# Designing a minibinder against an NYN domain-containing protein

The target is an NYN domain-containing protein from Candidatus Nealsonbacteria.

Target sequence: MDAAKERRPRKRNKVLVLIDFENLLWNTERTPPERFSIIDGLDRIIKDISREIGPIVGVFVFLRAHLSYDWATYLQKMNFFIILCPPDVTKQKELQDTTDAELIRFGQLMIPQITGLTHLCIGSGDKDFEQLARTAILNGKRIAIIAGNRESLSGELSRLADLANEKLDGNKMIYILSQLADEYYEKSRTHPDVMQQA

Starting binder sequence: MTNEELAKKIVELLDEAKKGNDEKLDEAASIFIELINRDALPELSKAISKSSSGFNYVFDSRFFDKLEKAIDKKKSK

Folding the sequences together gives this model.
């Protein structure tokens, strides 16, 4: 009888998560609560996505080499895949961040390749990912977004996620790291010794 | 091959590619696609986590080139 209820997450949902780590990092550090960890925030969001949308094919984190020395071990312990994005040397004297391009390329390659994929989760609020979202929608996929804060989330990217997903089953489509940081800070302020007591 | 055996194989191939054996990326890309179709990427993440060189595993533009080639070859009939 409960199986007859509509609009709950379906067991056959399948999610691909692509994270622009630097975008999330910089947009959670502007005024972070003390001791907030982007690692703990992402771990919480990935668990929420799995519970609220469905099973995750994989979490792929795109970052430049200089950040990988600080972060790769933590990311791999969460079973995230690390994509090292080299600088683009096509411009003279300037090294350009290739993170957006590699994330978009990987997404475009994998969206049609993953059998049964239903959702693309874009881990960035940057408007540069609007075309990737459009590609996913053209392939019949719904969109979820992870953003560092509400202010860094492109209005058009948010609109595309809402339009493509139709909130018919009440699933969350947008996950904001700064909101988790606020919740964690408030919890630690009101219950400072909870973590010390088993 | 089991999912665990495929996962270990791709880790070995990625290690060989780091040593300059770029042809190993063709086989790694094929196994990556197979693991996706088996819904078995978690086995790969476990194999990477157990590797002493796990943080150096790079899915990068070289790998993406081979992945794209493998996908295109599959579509050519």
């Amino acid at each position: 009888m409960d199986a007859a209820k509509e609009r709950r997450p379906r067991k056959r949902n399948k999610v691909l998560v692509l994270i622009d780590f630097e975008n999330l990092l910089w947009n959670t550090e502007r005024t972070p609560p003390e001791r907030f960890s982007i690692i703990d925030g992402l771990d919480r969001i990935i668990k929420d996505i799995s519970r609220e949308i469905g099973p995750i094919v994989g979490v792929f984190v795109f970052l430049r080499a200089h950040l990988s020395y600080d972060w790769a071990t933590y990311l791999q312990k969460m079973n995230f895949f690390i994509i090292l994005c080299p600088p683009d040397v096509t411009k003279q004297k300037e090294l350009q961040d290739t993170t957006d391009a590699e994330l978009i390329r990987f997404g475009q390659l994998m969206i049609p390749q993953i059998t049964g994929l239903t959702h693309l989760c874009i881990g960035s609020g940057d408007k540069d990912f609007e075309q990737l979202a459009r590609t996913a929608i053209l392939n019949g996929k719904r969109i979820a977004i992870i953003a560092g804060n509400r202010e860094s989330l492109s209005g058009e990217l948010s609109r595309l996620a809402d339009l493509a997903n139709e909130k018919l089953d009440g699933n969350k489509m947008i996950y904001i790291l700064s909101q988790l940081a606020d919740e964690y800070y408030e919890k630690s302020r009101t219950h400072p010794d909870v973590m010390q007591q088993a | 091959m089991t999912n665990e055996e495929l996962a270990k194989k791709i880790v070995e191939l990625l290690d060989e590619a780091k040593k300059g054996n770029d042809e190993k990326l063709d086989e790694a890309a094929s196994i990556f696609i197979e693991l996706i179709n088996r819904d078995a990427l978690p086995e790969l993440s476990k194999a990477i986590s157990k590797s002493s060189s796990g943080f150096n595993y790079v899915f990068d533009s070289r790998f993406f080139d081979k992945l794209e080639k493998a996908i295109d070859k599959k579509k050519s009939k």

Every structure and binding outcome described here is computed rather than measured.

## Around target Gln76 and Phe81

The first candidate carries F55I, and its complex with the target is predicted to form about as readily as that of the starting design, our initial reference. Binder Phe55, in a loop, makes a backbone hydrogen bond to target Gln76, whereas Ile55 holds no steady contact. Neither that bond nor the aromatic ring appears essential. The reference stays, as it does after any tie.

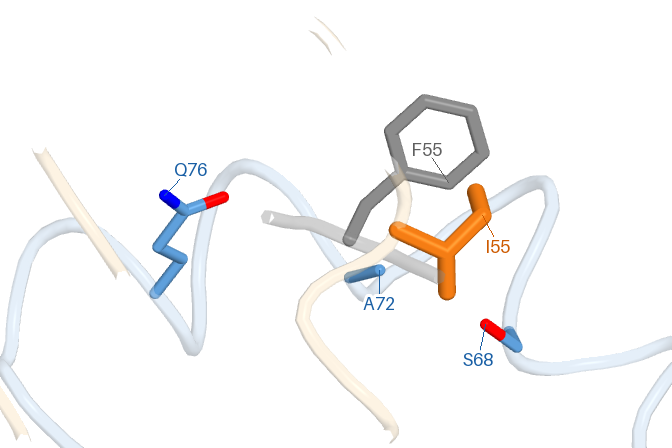
F55I near target Ser68, Ala72 and Gln76, with the old side chain in gray, the new one in orange and target residues in blue. Each close-up shows one of several predicted models, with close polar atoms joined by dashes; the text goes by what most predictions agree on, which may be fewer bonds.

Predicted binding after F32W and V58M together is weaker. In the binder's second helix, Phe32 rests against target Phe60, Phe106 and Met110; the larger Trp32 trades Met110 for Phe81. In the loop, Met58 keeps the valine's contact with target Leu84 and extends to Ser68 and Ile82. The extra bulk may fit poorly, but either mutation could be responsible, and both are dropped.

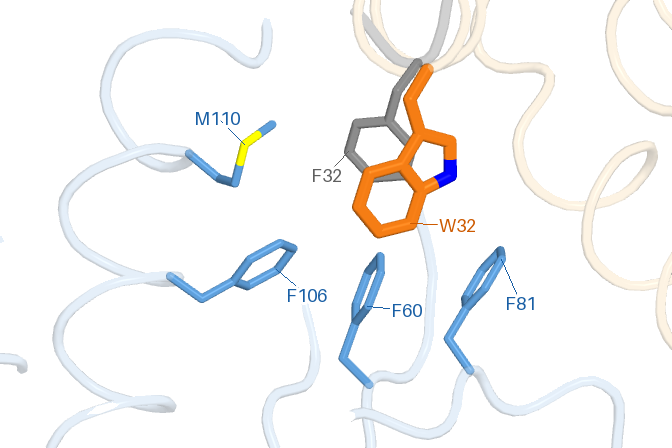
F32W with target Phe60, Phe81, Phe106 and Met110.

Checked in silico, G54N looks like a wash. Gly54 of the binder loop only grazes target Gln76, and Asn54 finds no lasting partner. An amide can form hydrogen bonds, but this position seems too peripheral to use one.

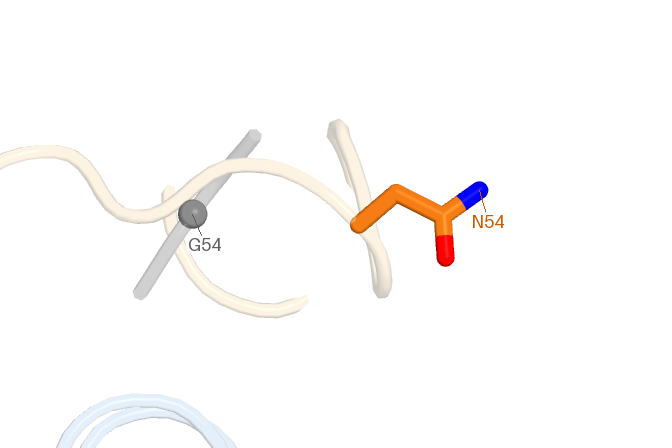
G54N, with the old binder laid onto the new pose and no target residue close enough to be drawn.

Modeling suggests that, upon S45N, the binder retains its affinity for the target. Ser45, in the binder's third helix, lies against target Asn79 and Phe81. Asn45 keeps both contacts and adds a hydrogen bond to the Asn79 backbone. Such a bond replaces bonds to water, which may explain why it brings no net gain.

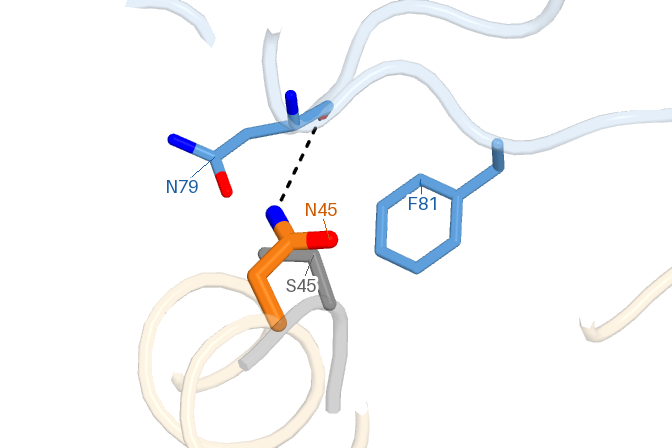
S45N with target Asn79 and Phe81.

## The target helix bearing Arg105 and its surroundings

Upon F64I, the complex is predicted to form more readily. Phe64, in the binder's fourth helix, contacts target Phe62, Ile83, Glu102, Arg105 and Phe106. Ile64 keeps Ile83, Arg105 and Phe106 and lets the others go. Elsewhere, binder Phe32 leaves target Phe106, and binder Leu67 leaves target Met110.

The improvement thus comes with less contact. One possible reading is that a compact, branched side chain settles into this largely hydrophobic site better than a rigid ring that reaches the charged Glu102. This candidate becomes the reference.

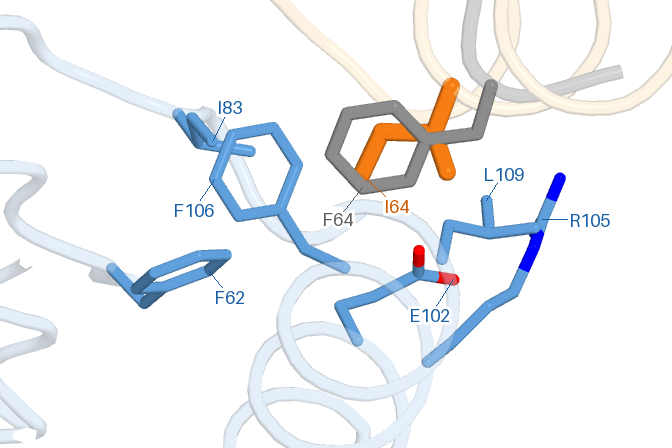
F64I with target Phe62, Ile83, Glu102, Arg105, Phe106 and Leu109.

Binding after S45L and D65E is expected to be about the same. Binder Leu45 touches target Asn79 and Phe81, where the serine in this reference reaches only Asn79. In the fourth helix, binder Asp65 forms a salt bridge with target Arg105, but the longer Glu65 makes no steady contact despite its identical charge. The mutations may offset each other, or both may matter little. Neither is kept.

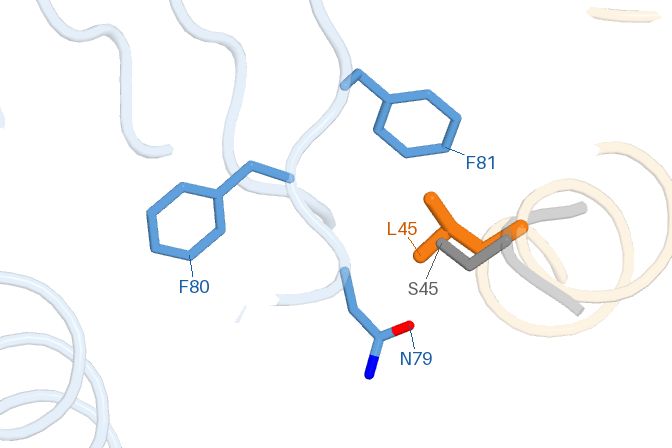
S45L with target Asn79, Phe80 and Phe81.

In silico, I36A appears to be neither an upgrade nor a downgrade. Ile36, in the binder's second helix, packs against target Met110 and Ile114, while Ala36 merely brushes these and their neighbors. Meanwhile, binder Phe32 gains target Phe106 and Met110, and binder Asn37 forms a backbone hydrogen bond with target Thr115. These adjustments may make up for the smaller side chain. The reference keeps Ile36.

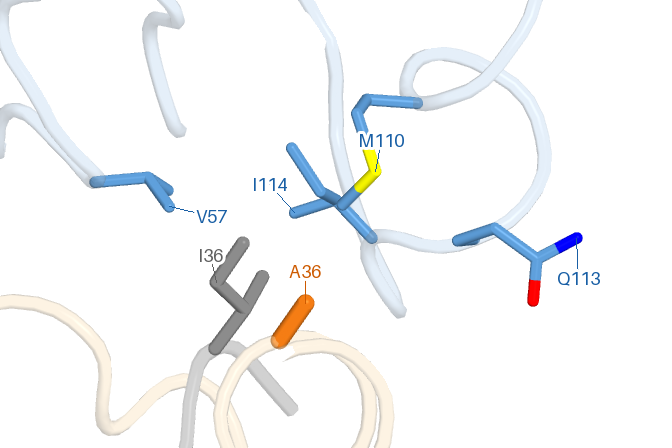
I36A with target Val57, Met110, Gln113 and Ile114.

With F55S and S61A, the modeled binder holds on to its affinity. Binder Ser55 makes a backbone hydrogen bond to target Gln76, which Phe55 only skims in this reference. Ala61, at the start of the binder's fourth helix, makes one to target Arg105, where Ser61 has just glancing contacts. Backbone bonds need no particular side chain, and these do not earn the candidate a place as the reference.

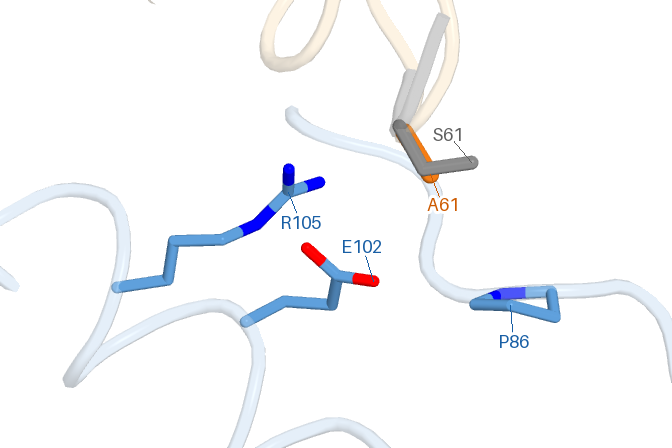
S61A with target Pro86, Glu102 and Arg105.

## The binder's third helix and the target's strands

Upon L41K and D60L, the complex is predicted to form far less readily. Leu41, in the binder's third helix, nestles against target Val57, Phe60 and Phe81, and Lys41 retains only Phe81. In the binder loop, Leu60 packs against target Leu84, which Asp60 hardly reaches.

Placing a charge on a hydrophobic patch is costly because the charge must shed water, so L41K is the likelier cause. It is not tested alone, however, and D60L may contribute. Both are discarded.

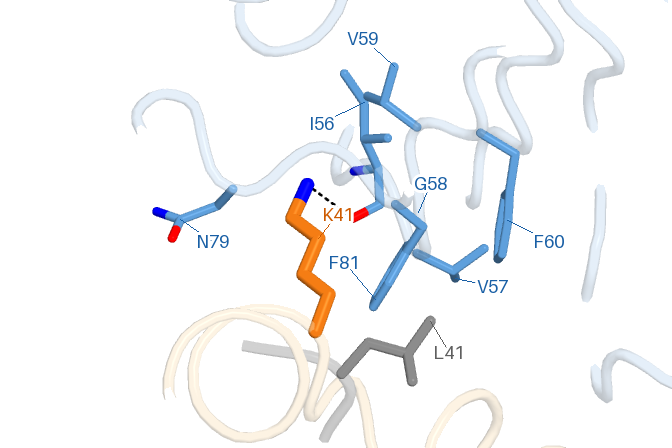
L41K with target Ile56, Val57, Gly58, Val59, Phe60, Asn79 and Phe81.

Computed binding after S45A and I48M is stronger. Both positions lie in the binder's third helix. Ala45 touches target Phe81 as well as Asn79, and Met48 takes over the isoleucine's packing on Phe81. Nearby, binder Ser49 now rests on target Gln76 and binder Asn56 hydrogen bonds to it, while binder Leu67 regains target Met110.

Alanine favors helices, and methionine is flexible enough to mold itself to an aromatic ring, so the pair may seat this helix better. The credit cannot be divided between them. Both are carried forward, with Ile64, in the new reference.

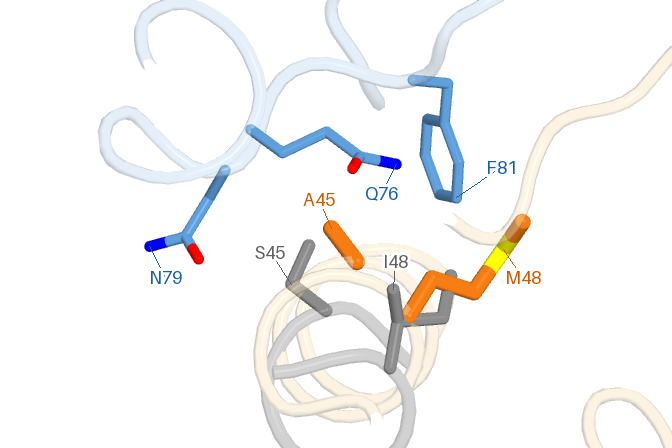
S45A and I48M with target Gln76, Asn79 and Phe81.

## The binder's loop and neighboring helices

Evaluated in silico, S61D looks like an even trade. Binder Asp61 lies against target Pro86, as the serine does, but brings a negative charge close to target Glu102. Binder Phe59 and Asp60 gain contact with target Ile83 and Leu84, respectively. Any repulsion seems to be mild or compensated, and Ser61 stays.

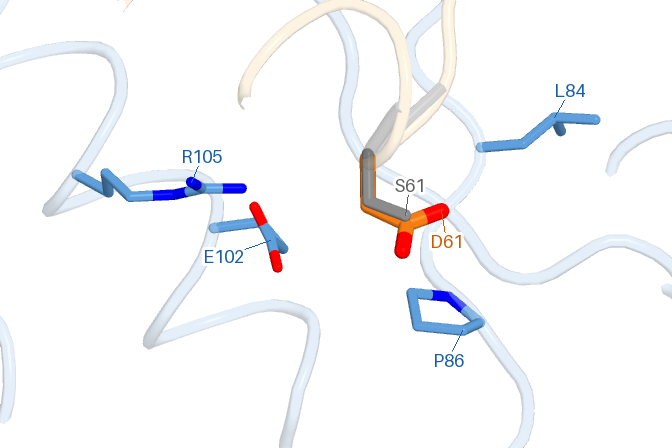
S61D with target Leu84, Pro86, Glu102 and Arg105.

Modeling suggests that N56G leaves the binder's affinity about where it is. Asn56 of the binder loop packs against target Ala72 and Gln76 and hydrogen bonds to the latter. Gly56 gives up the packing but bonds to Gln76 through the backbone. The asparagine side chain therefore appears dispensable, though it remains in the reference.

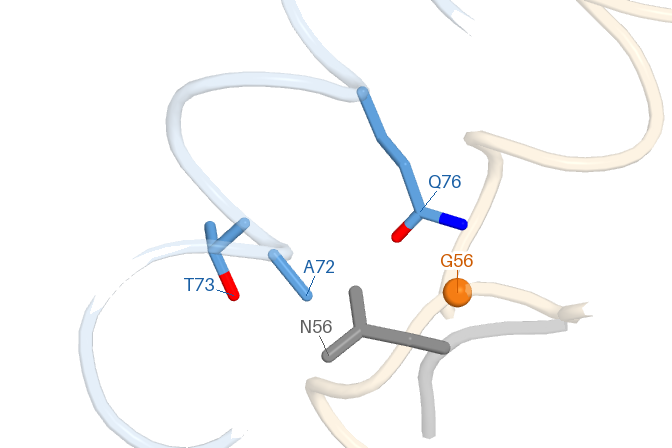
N56G with target Ala72, Thr73 and Gln76.

Upon F59W, the predicted complex forms much less readily. Phe59, in the binder loop, packs against target Phe81, and its backbone hydrogen bonds to the backbone of target Ile82 and Leu84, as if extending the target's sheet. Trp59 keeps all of this and adds Ile83. Elsewhere, binder Ser49 gains a hydrogen bond to target Asn79, and binder Leu67 loses target Met110.

These contacts do not explain so large a drop. With the backbone pinned to a strand, there may be little room for the bigger indole ring. Phe59 is retained.

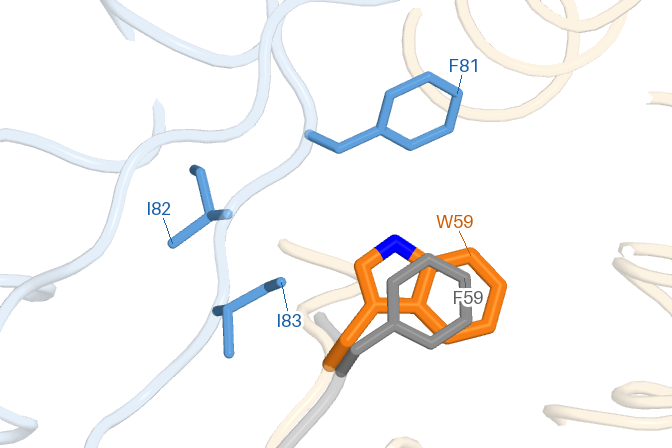
F59W with target Phe81, Ile82 and Ile83.

Binding after M48F and N56S is predicted to be essentially unchanged. Binder Phe48 packs against target Phe81, as the methionine does. Binder Ser56 loses the asparagine's hydrogen bond and only grazes target Ala72, Thr73 and Gln76, while binder Ser49 slips off Gln76. In this pairing, position 48 accepts an aromatic ring and position 56 again tolerates a smaller residue. Neither mutation is adopted.

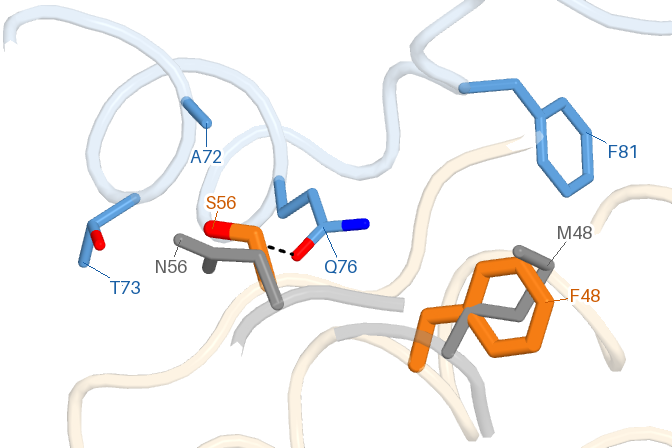
M48F and N56S with target Ala72, Thr73, Gln76 and Phe81.

Checked computationally, D60N looks like a draw. Binder Asp60 has only faint contact with target Ile83 and Leu84, and Asn60 likewise with Leu84. Binder Ser61 gains a backbone hydrogen bond to target Arg105. The charge at position 60 seems unnecessary, but removing it gives no reason to replace the reference.

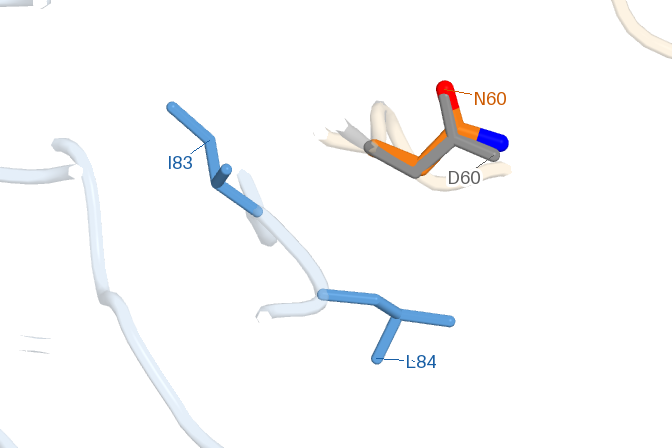
D60N with target Ile83 and Leu84.

Modeling indicates that, upon E68I, the binder keeps its affinity. Glu68, in the binder's fourth helix, forms a salt bridge with target Arg105 and lies against Leu109; Ile68 preserves only the Leu109 contact. Binder Leu67 shifts from target Phe106 and Met110 to Leu109, and binder Ser61 again makes a backbone bond to Arg105. Salt bridges exposed to water often contribute little, which may be the case here. The reference stands.

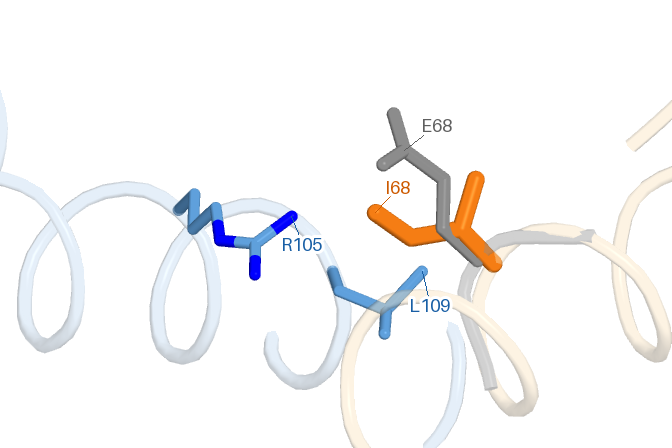
E68I with target Arg105 and Leu109.

## The resulting complex

The best design combines F64I, S45A and I48M. It is predicted to bind far better than the starting design, and its interface is modeled with confidence.

Final binder sequence: MTNEELAKKIVELLDEAKKGNDEKLDEAASIFIELINRDALPELAKAMSKSSSGFNYVFDSRFIDKLEKAIDKKKSK

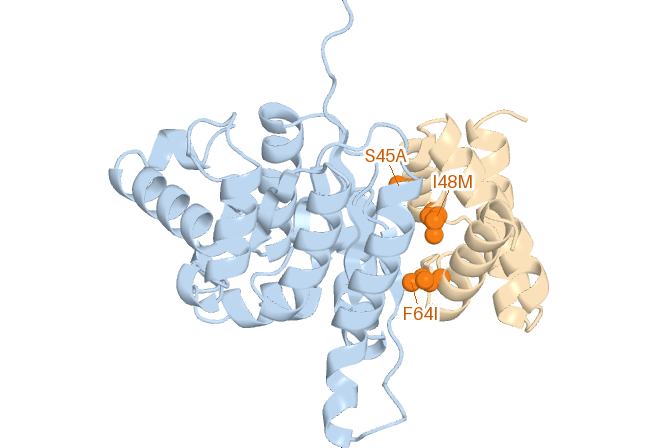
The whole final complex, with the target in pale blue, the binder in pale orange and the side chains that differ from the start as orange spheres.

## What this target wants from a binder

The predictions favor a well-fitted hydrophobic surface around target Phe81, supplied by binder Leu41, Leu44, Ala45, Met48 and Phe59. Leucine at 41 also covers target Val57 and Phe60. Alanine at 45 with methionine at 48 is the preferred pair, although other residues are tolerated at both positions. At 59, phenylalanine is favored, with its backbone paired to target Ile82 and Leu84.

On the target's helical side, the models prefer isoleucine to phenylalanine at binder position 64, against target Ile83, Arg105 and Phe106. Binder Phe32, Ile36, Leu67 and Ile71 extend the nonpolar surface, though position 36 also accepts alanine. Binder positions 54 to 56 and 61 look permissive, and the salt bridges from binder Asp65 and Glu68 to target Arg105 each appear dispensable while the other remains.

The predictions argue most clearly against tryptophan at binder position 59. They also disfavor lysine at 41 with leucine at 60, and tryptophan at 32 with methionine at 58, each judged only as a pair. Overall, they favor hydrophobic side chains sized to their sites over added bulk or extra hydrogen bonds at the rim.